# Nanobody mutations against an ester cyclase

The target is an ester cyclase from the Terrabacteria group.

Target sequence: MAQQLAAFDPFHLKVEEMIGEGDRVTVRLTMSGVNSGSHPRMPEPTHRSFTVEAIFILTLREGKISEMRAVSDRLGLFLQLGWDWPEVD

Starting nanobody, numbered sequentially like the target: QVQLQESGGGLVQPGGSLRLSCAASGTILSILAMGWYRQAPGKERELVASILVLSFRNYAESVEGRFTISRDNVKNTLYLQMNSLKPEDTAMYYCRDYTDDSWGQGTQVTVSS

The two are predicted to dock like this:
Amino acid sequence: MAQQLAAFDPFHLKVEEMIGEGDRVTVRLTMSGVNSGSHPRMPEPTHRSFTVEAIFILTLREGKISEMRAVSDRLGLFLQLGWDWPEVD
Amino acid sequence: QVQLQESGGGLVQPGGSLRLSCAASGTILSILAMGWYRQAPGKERELVASILVLSFRNYAESVEGRFTISRDNVKNTLYLQMNSLKPEDTAMYYCRDYTDDSWGQGTQVTVSS
């Protein structure tokens, strides 16, 4: 029985909204998935699910993305997955 | 409708290298989350590597350190650099766009002496 699953499987994105202005598009999306496999940060998968949001500002040039900036809820991700937050000791 | 076209597969000796490409069209959002899967004969399709937003990369344990996923935002193309190939890496490799659960047709990688 080979159980070499990737750390986040399944993994889904849902585009919640897009707002355009000039050569920029802001995308708000929801990321969801399950910690099904080993990850260097969490070798023992927790099998917990997560749902977190992210916001991207995309700069377009000639119809293609030329720059991307983003903010995402990394703390919410760790808490939902049951991953320990790094200690600063 | 997202369309994904894989290329770069082939026959290679153990220890060799290949670079797979997946050209995405039909949306600019594909580059936000894409991945490579593989399926060997008689086995289930498995995730090999994915690249998620903010360059968060996710690899199967069996390929970590040997395979590198990357993307070219200008060409809207996903890459998988495969080094130190082993016979166990023999499989059909598929590209996936997570934003609408699209798949490519696959490219065959065969590692044999």

All structures and binding outcomes here were computed by a model, and none was measured.

## L to N at position 29

With N replacing L29 in CDR1, the binder was predicted to underperform the baseline, at this point the starting design. The leucine had packed against the target's M18, and the variant could not be placed reliably. A polar amide probably suited that greasy neighbor poorly.

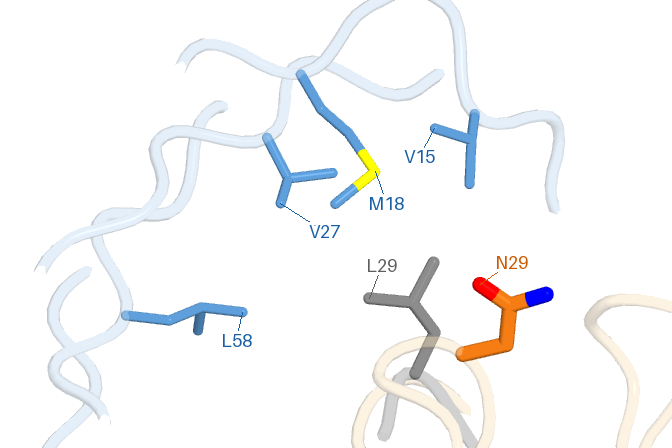
L to N at position 29 is overlaid on the earlier pose near target V15, M18 and V27, with the old side chain gray, the new orange and target residues blue. These views use one predicted model apiece and draw its polar contacts as dashes; a bond that most other predictions lack is treated as absent in the text.

## V to P at position 53

For the variant with P at position 53 in CDR2, predicted binding improved. Proline kept valine's contacts with target M31 and F56 and added F11 and L13, while binder L52 reached target F8. The compact ring may have both fitted this hydrophobic patch and steadied the loop. This variant became the baseline.

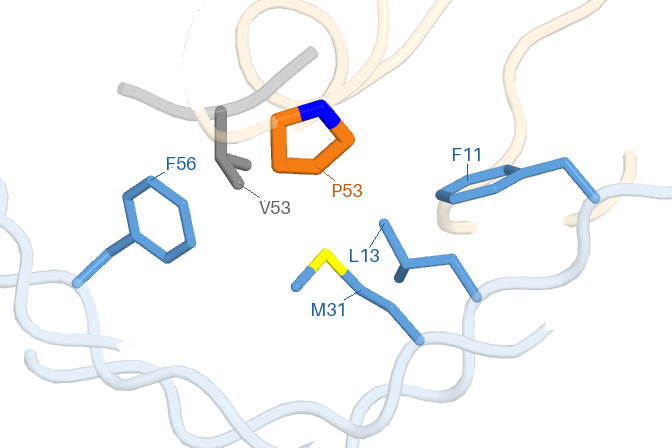
V to P at position 53 is shown with target F11, L13, M31 and F56.

## P to Y at position 53

The computed affinity of the Y53 variant was lower than the baseline's. No dependable pose emerged, suggesting that tyrosine was too bulky for proline's place among target F11, L13, M31 and F56.

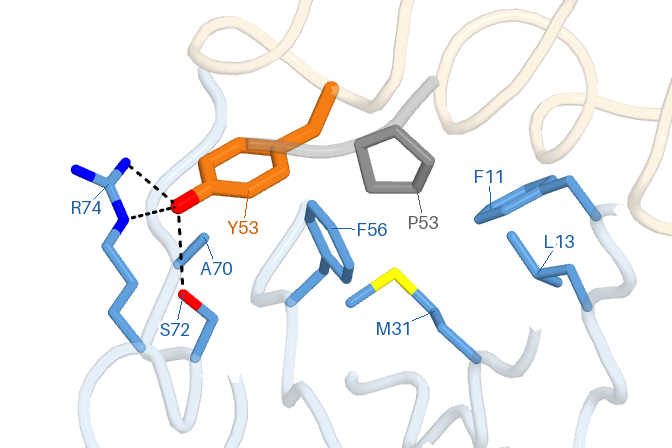
P to Y at position 53 is shown with target F11, L13, M31 and F56.

## R to P at position 96

With P replacing R96 in CDR3, the binder fell far below the baseline in the prediction, and its placement became uncertain. Arginine had only grazed target F11 and H12, so contacts explained little. Proline may have distorted the base of the loop.

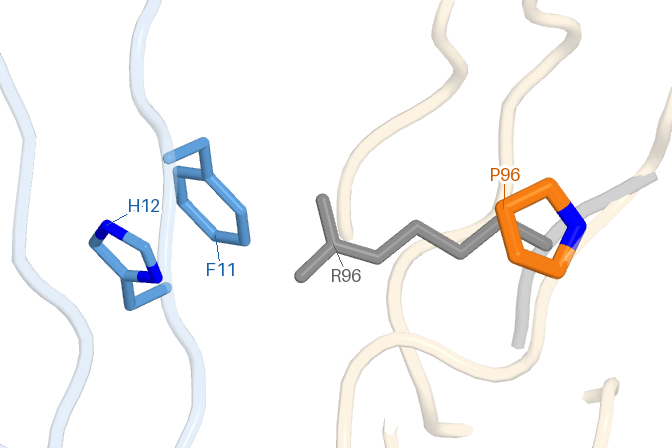
R to P at position 96 is overlaid on the earlier pose beside target F11 and H12.

## L to G at position 32, L to V at 52, L to Y at 54

For this triple variant, modelled binding deteriorated sharply, with no reliable pose. Binder L32 had rested on target F56, L52 on F8 and F11, and L54 on M31 and S72. Glycine and valine removed hydrophobic surface while tyrosine added bulk, but their effects could not be separated.

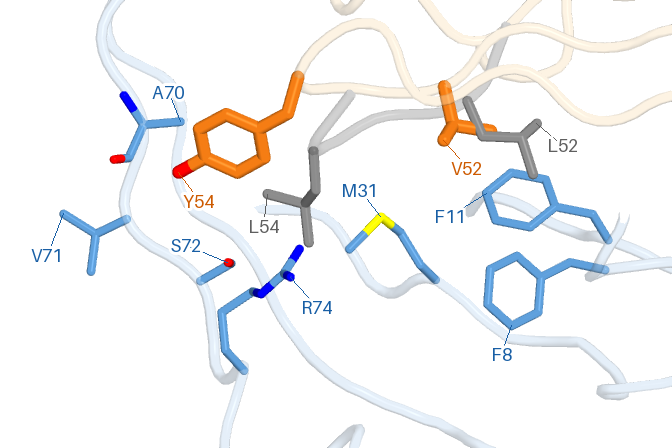
L to Y at position 54 and L to V at 52 are overlaid on the earlier pose near target F8, F11, M31 and S72.

## L to R at position 32

The R32 variant's predicted affinity was much lower than the baseline's, and the model settled on no pose. Leucine had lain against target F56, in a nonpolar region where burying a charge would probably be costly.

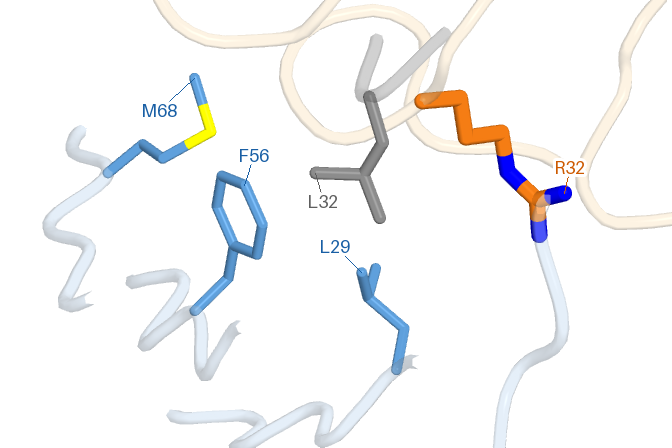
L to R at position 32 is overlaid on the earlier pose near target L29, F56 and M68.

## N to Q at position 58

With Q replacing N58 in CDR2, the binder was predicted to outperform the baseline by a wide margin. Glutamine retained the packing on target A6 and the hydrogen bond to A7's backbone, and added a bond to F8's backbone. Its extra methylene probably gave the amide the necessary reach. The binder's F67 backbone also gained a bond to target Q3. The new baseline carried P53 and Q58.

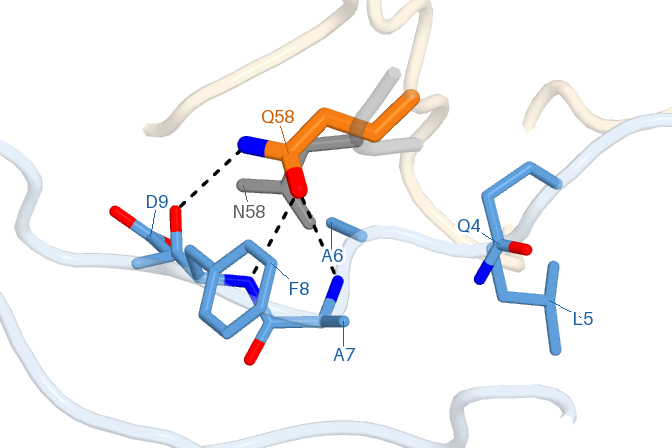
N to Q at position 58 is shown along target Q4 through D9.

## L to Y at position 32, L to V at 52, F to Y at 56

For this combination, computed binding deteriorated steeply, leaving no trustworthy pose. Binder L32 had touched target F56 and M68, L52 had touched F8 and F11, and the binder's own F56 had met target Q4, F8 and H39. Any of these fits might have been spoiled.

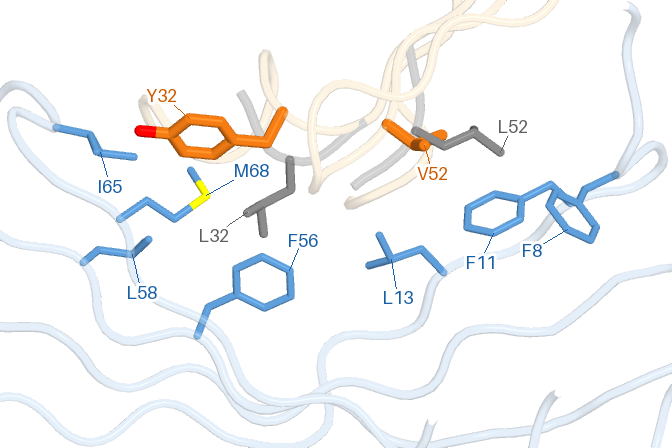
L to Y at position 32 and L to V at 52 are overlaid on the earlier pose near target F8, F11, F56 and M68.

## L to E at position 52, R to L at 57, Y to F at 98

This variant's expected affinity was far below the baseline's. Binder E52 and F98 both kept target F11 but lost F8 and L13, respectively. L57 made no lasting contact where arginine had brushed target Q4. A carboxylate beside aromatic rings was a plausible cause, though it was not tested alone.

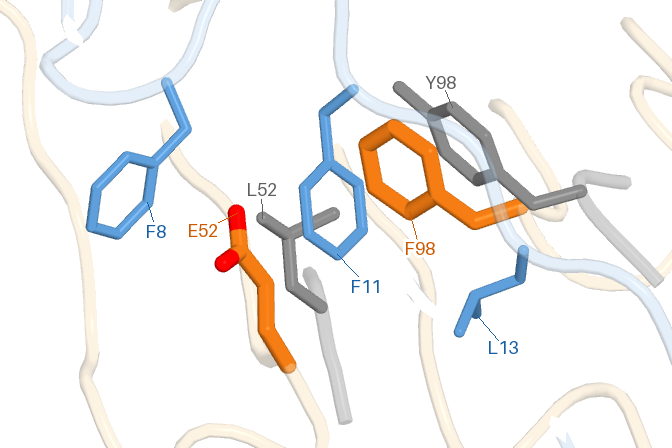
Y to F at position 98 and L to E at 52 are shown with target F8, F11 and L13.

## I to M at position 31

With M replacing I31 in CDR1, the binder underperformed the baseline in the model. Isoleucine had packed against target I65 and M68, whereas methionine merely skimmed I65. Both are hydrophobic, so the branched shape probably mattered.

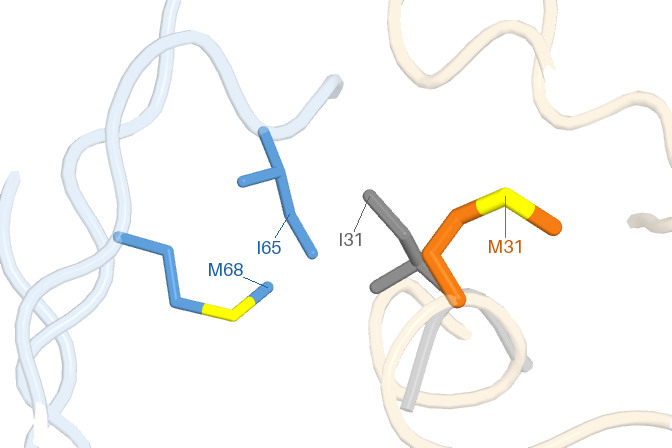
I to M at position 31 is shown with target I65 and M68.

## L to Y at position 52

For the Y52 variant, predicted binding deteriorated greatly. Tyrosine kept target F8 and F11 and even hydrogen-bonded to F8's backbone. However, the binder shifted, its L29 leaving target M18 and its I31 leaving I65 and M68. Accommodating the larger ring apparently cost more than the new contacts returned.

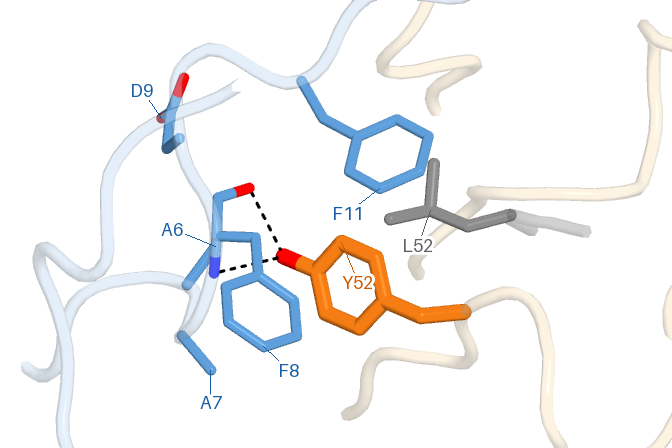
L to Y at position 52 is shown with target A6, A7, F8, D9 and F11.

## Y to R at position 98

The modelled affinity of the R98 variant was much lower than the baseline's. Tyrosine had spanned target F11 and L13 from CDR3, while arginine held only F11. The pose moved, and binder L54 slid from target F56 to M31 and S72. A flexible, charged chain was probably a poor substitute for the ring.

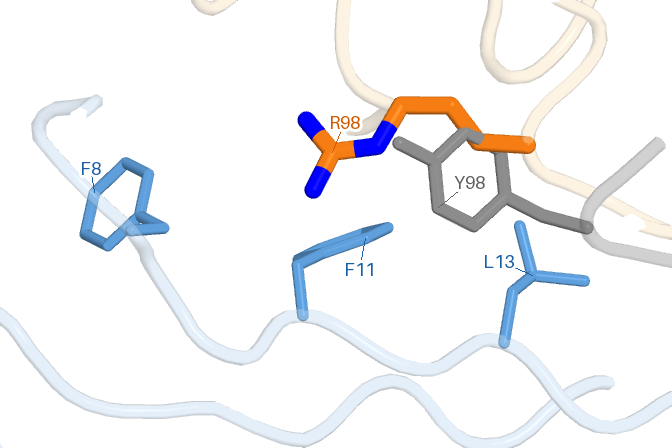
Y to R at position 98 is shown with target F8, F11 and L13.

## I to F at position 28, Q to I at 58, Y to T at 59

With these mutations in place, the binder was predicted to trail the baseline badly. In a shifted pose, its F28 added target V25 and L58 to L60 and I65. However, I58 could not make glutamine's hydrogen bonds, and T59 lost tyrosine's packing on target Q3 and backbone pairing with Q4 and A6. Those losses may have outweighed the added packing.

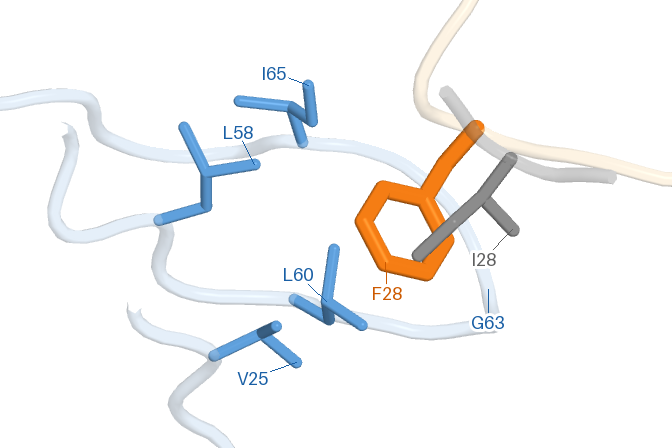
I to F at position 28 is shown with target V25, L58, L60 and I65.

## R to S at position 96

For the S96 variant, computed binding deteriorated sharply. Serine gave up arginine's faint touch on target F11 and H12, and binder E64 left target Q3. These small changes did not account for so large a drop.

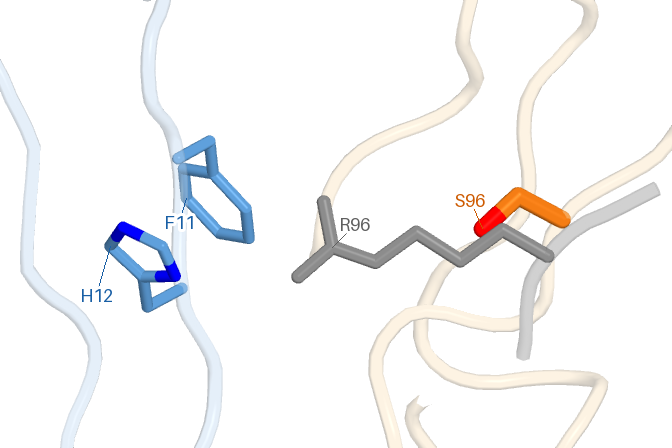
R to S at position 96 is shown with target F11 and H12.

## L to F at position 54, R to V at 57, Y to I at 59

This variant's predicted affinity was higher than the baseline's. Binder L54 had touched only target F56, whereas F54 also reached M31, A54, A70 and S72. Where arginine had grazed target Q4, V57 paired with its backbone and packed on M1 and Q3. I59 preserved tyrosine's contacts. Fuller packing and the strand preference of β-branched residues may both have helped, although no mutation was isolated. All three entered the baseline.

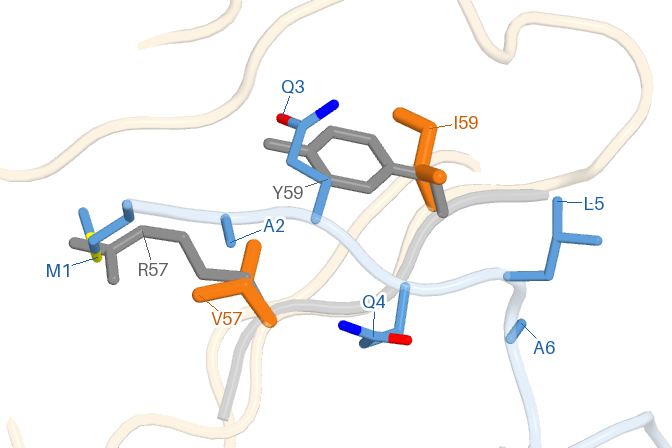
Y to I at position 59 and R to V at 57 are shown along target M1 through A6.

## L to H at position 52

With H replacing L52, the binder fell well short of the baseline in the prediction. Histidine kept target F11 but lost F8. Binder P53 also left F11, and R96 lost the bond it made to F11's backbone in this baseline. The polar ring seemed to unsettle its neighbors.

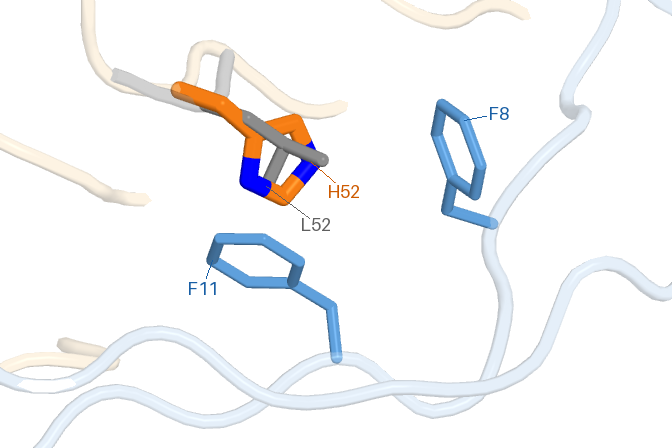
L to H at position 52 is shown with target F8 and F11.

## F to Y at position 54, F to L at 56, Y to N at 98

For this variant, modelled binding deteriorated heavily. Binder Y54 hydrogen-bonded to target S72 but lost M31, A54 and F56. Binder L56 lost target A7 and H39, and N98 traded packing on F11 and L13 for bonds to their backbones. Collectively, the polar gains apparently failed to replace the aromatic packing.

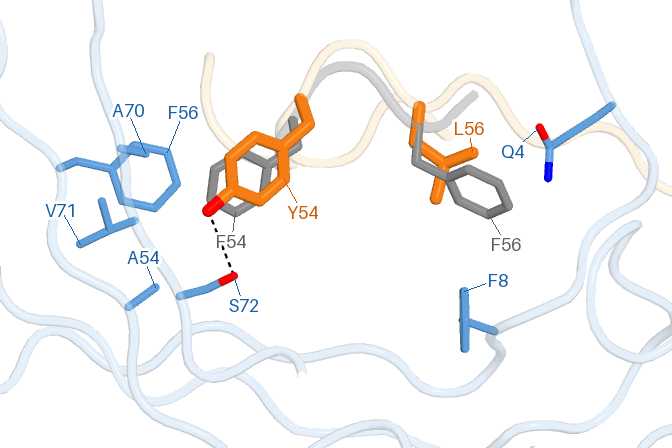
F to Y at position 54 and F to L at 56 are shown with target Q4, F8, A54, F56, A70 and S72.

## I to M at position 51, V to P at 57, R to T at 96

This variant's computed affinity was about the same as that of the baseline, which was retained. Binder M51 lost target M1, and P57 kept the backbone bond to Q4 but lost M1 and Q3. T96 gave up arginine's bonds to target F11 and H12. New contacts, including binder S55's bond to target Q4, may have compensated. Arginine at 96 was thus dispensable in this combination.

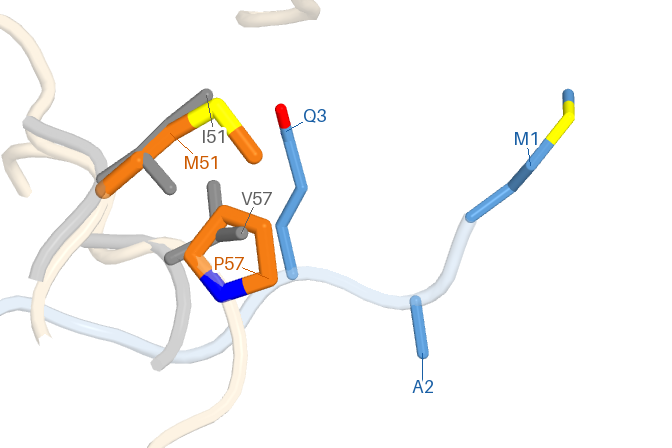
V to P at position 57 and I to M at 51 are shown with target M1, A2 and Q3.

## P to D at position 53

With D replacing P53, the binder was predicted to underperform the baseline severely. Proline had packed against target F11, L13 and M31, whereas aspartate hardly reached target F56. Its charge was probably unwelcome in this hydrophobic patch.

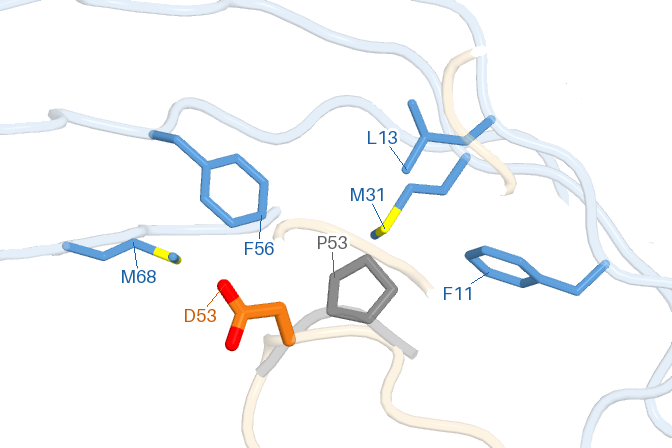
P to D at position 53 is shown with target F11, L13, M31 and F56.

## The final design

The best design carried P53, F54, V57, Q58 and I59, all in CDR2. It was predicted to bind far better than the start, with a confidently modelled interface.

Final sequence: QVQLQESGGGLVQPGGSLRLSCAASGTILSILAMGWYRQAPGKERELVASILPFSFVQIAESVEGRFTISRDNVKNTLYLQMNSLKPEDTAMYYCRDYTDDSWGQGTQVTVSS

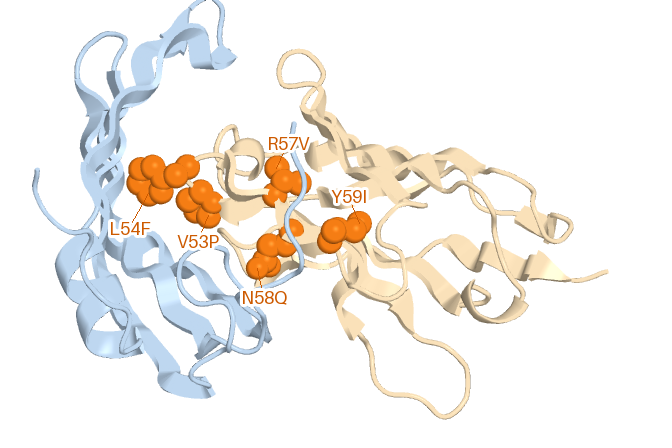
The final complex is shown with the target pale blue, the binder pale orange and the mutated side chains as orange spheres.

## What the target wants from a binder

The predictions favored close-fitting nonpolar side chains over the target's F8, F11, L13, M31 and F56. On the binder, this meant leucine at 52 and a compact proline at 53, flanked by L32, F54, F56 and Y98. The aliphatic I28, L29 and I31 covered target L60, M18, I65 and M68.

Along the target's N-terminal stretch, the predictions favored hydrogen bonds to the backbone. Glutamine at binder position 58 reached target A7 and F8, while V57 and I59 paired with Q4 and A6. Support for F54, V57 and I59 came only as a group.

The changes to avoid, by these predictions, were charges at binder positions 32, 53 and 98, polar residues at 29 and 52, larger rings at 52 and 53, and methionine at 31. Arginine remained the safer choice at 96. New hydrogen bonds did not rescue variants that gave up hydrophobic packing at the center of the site.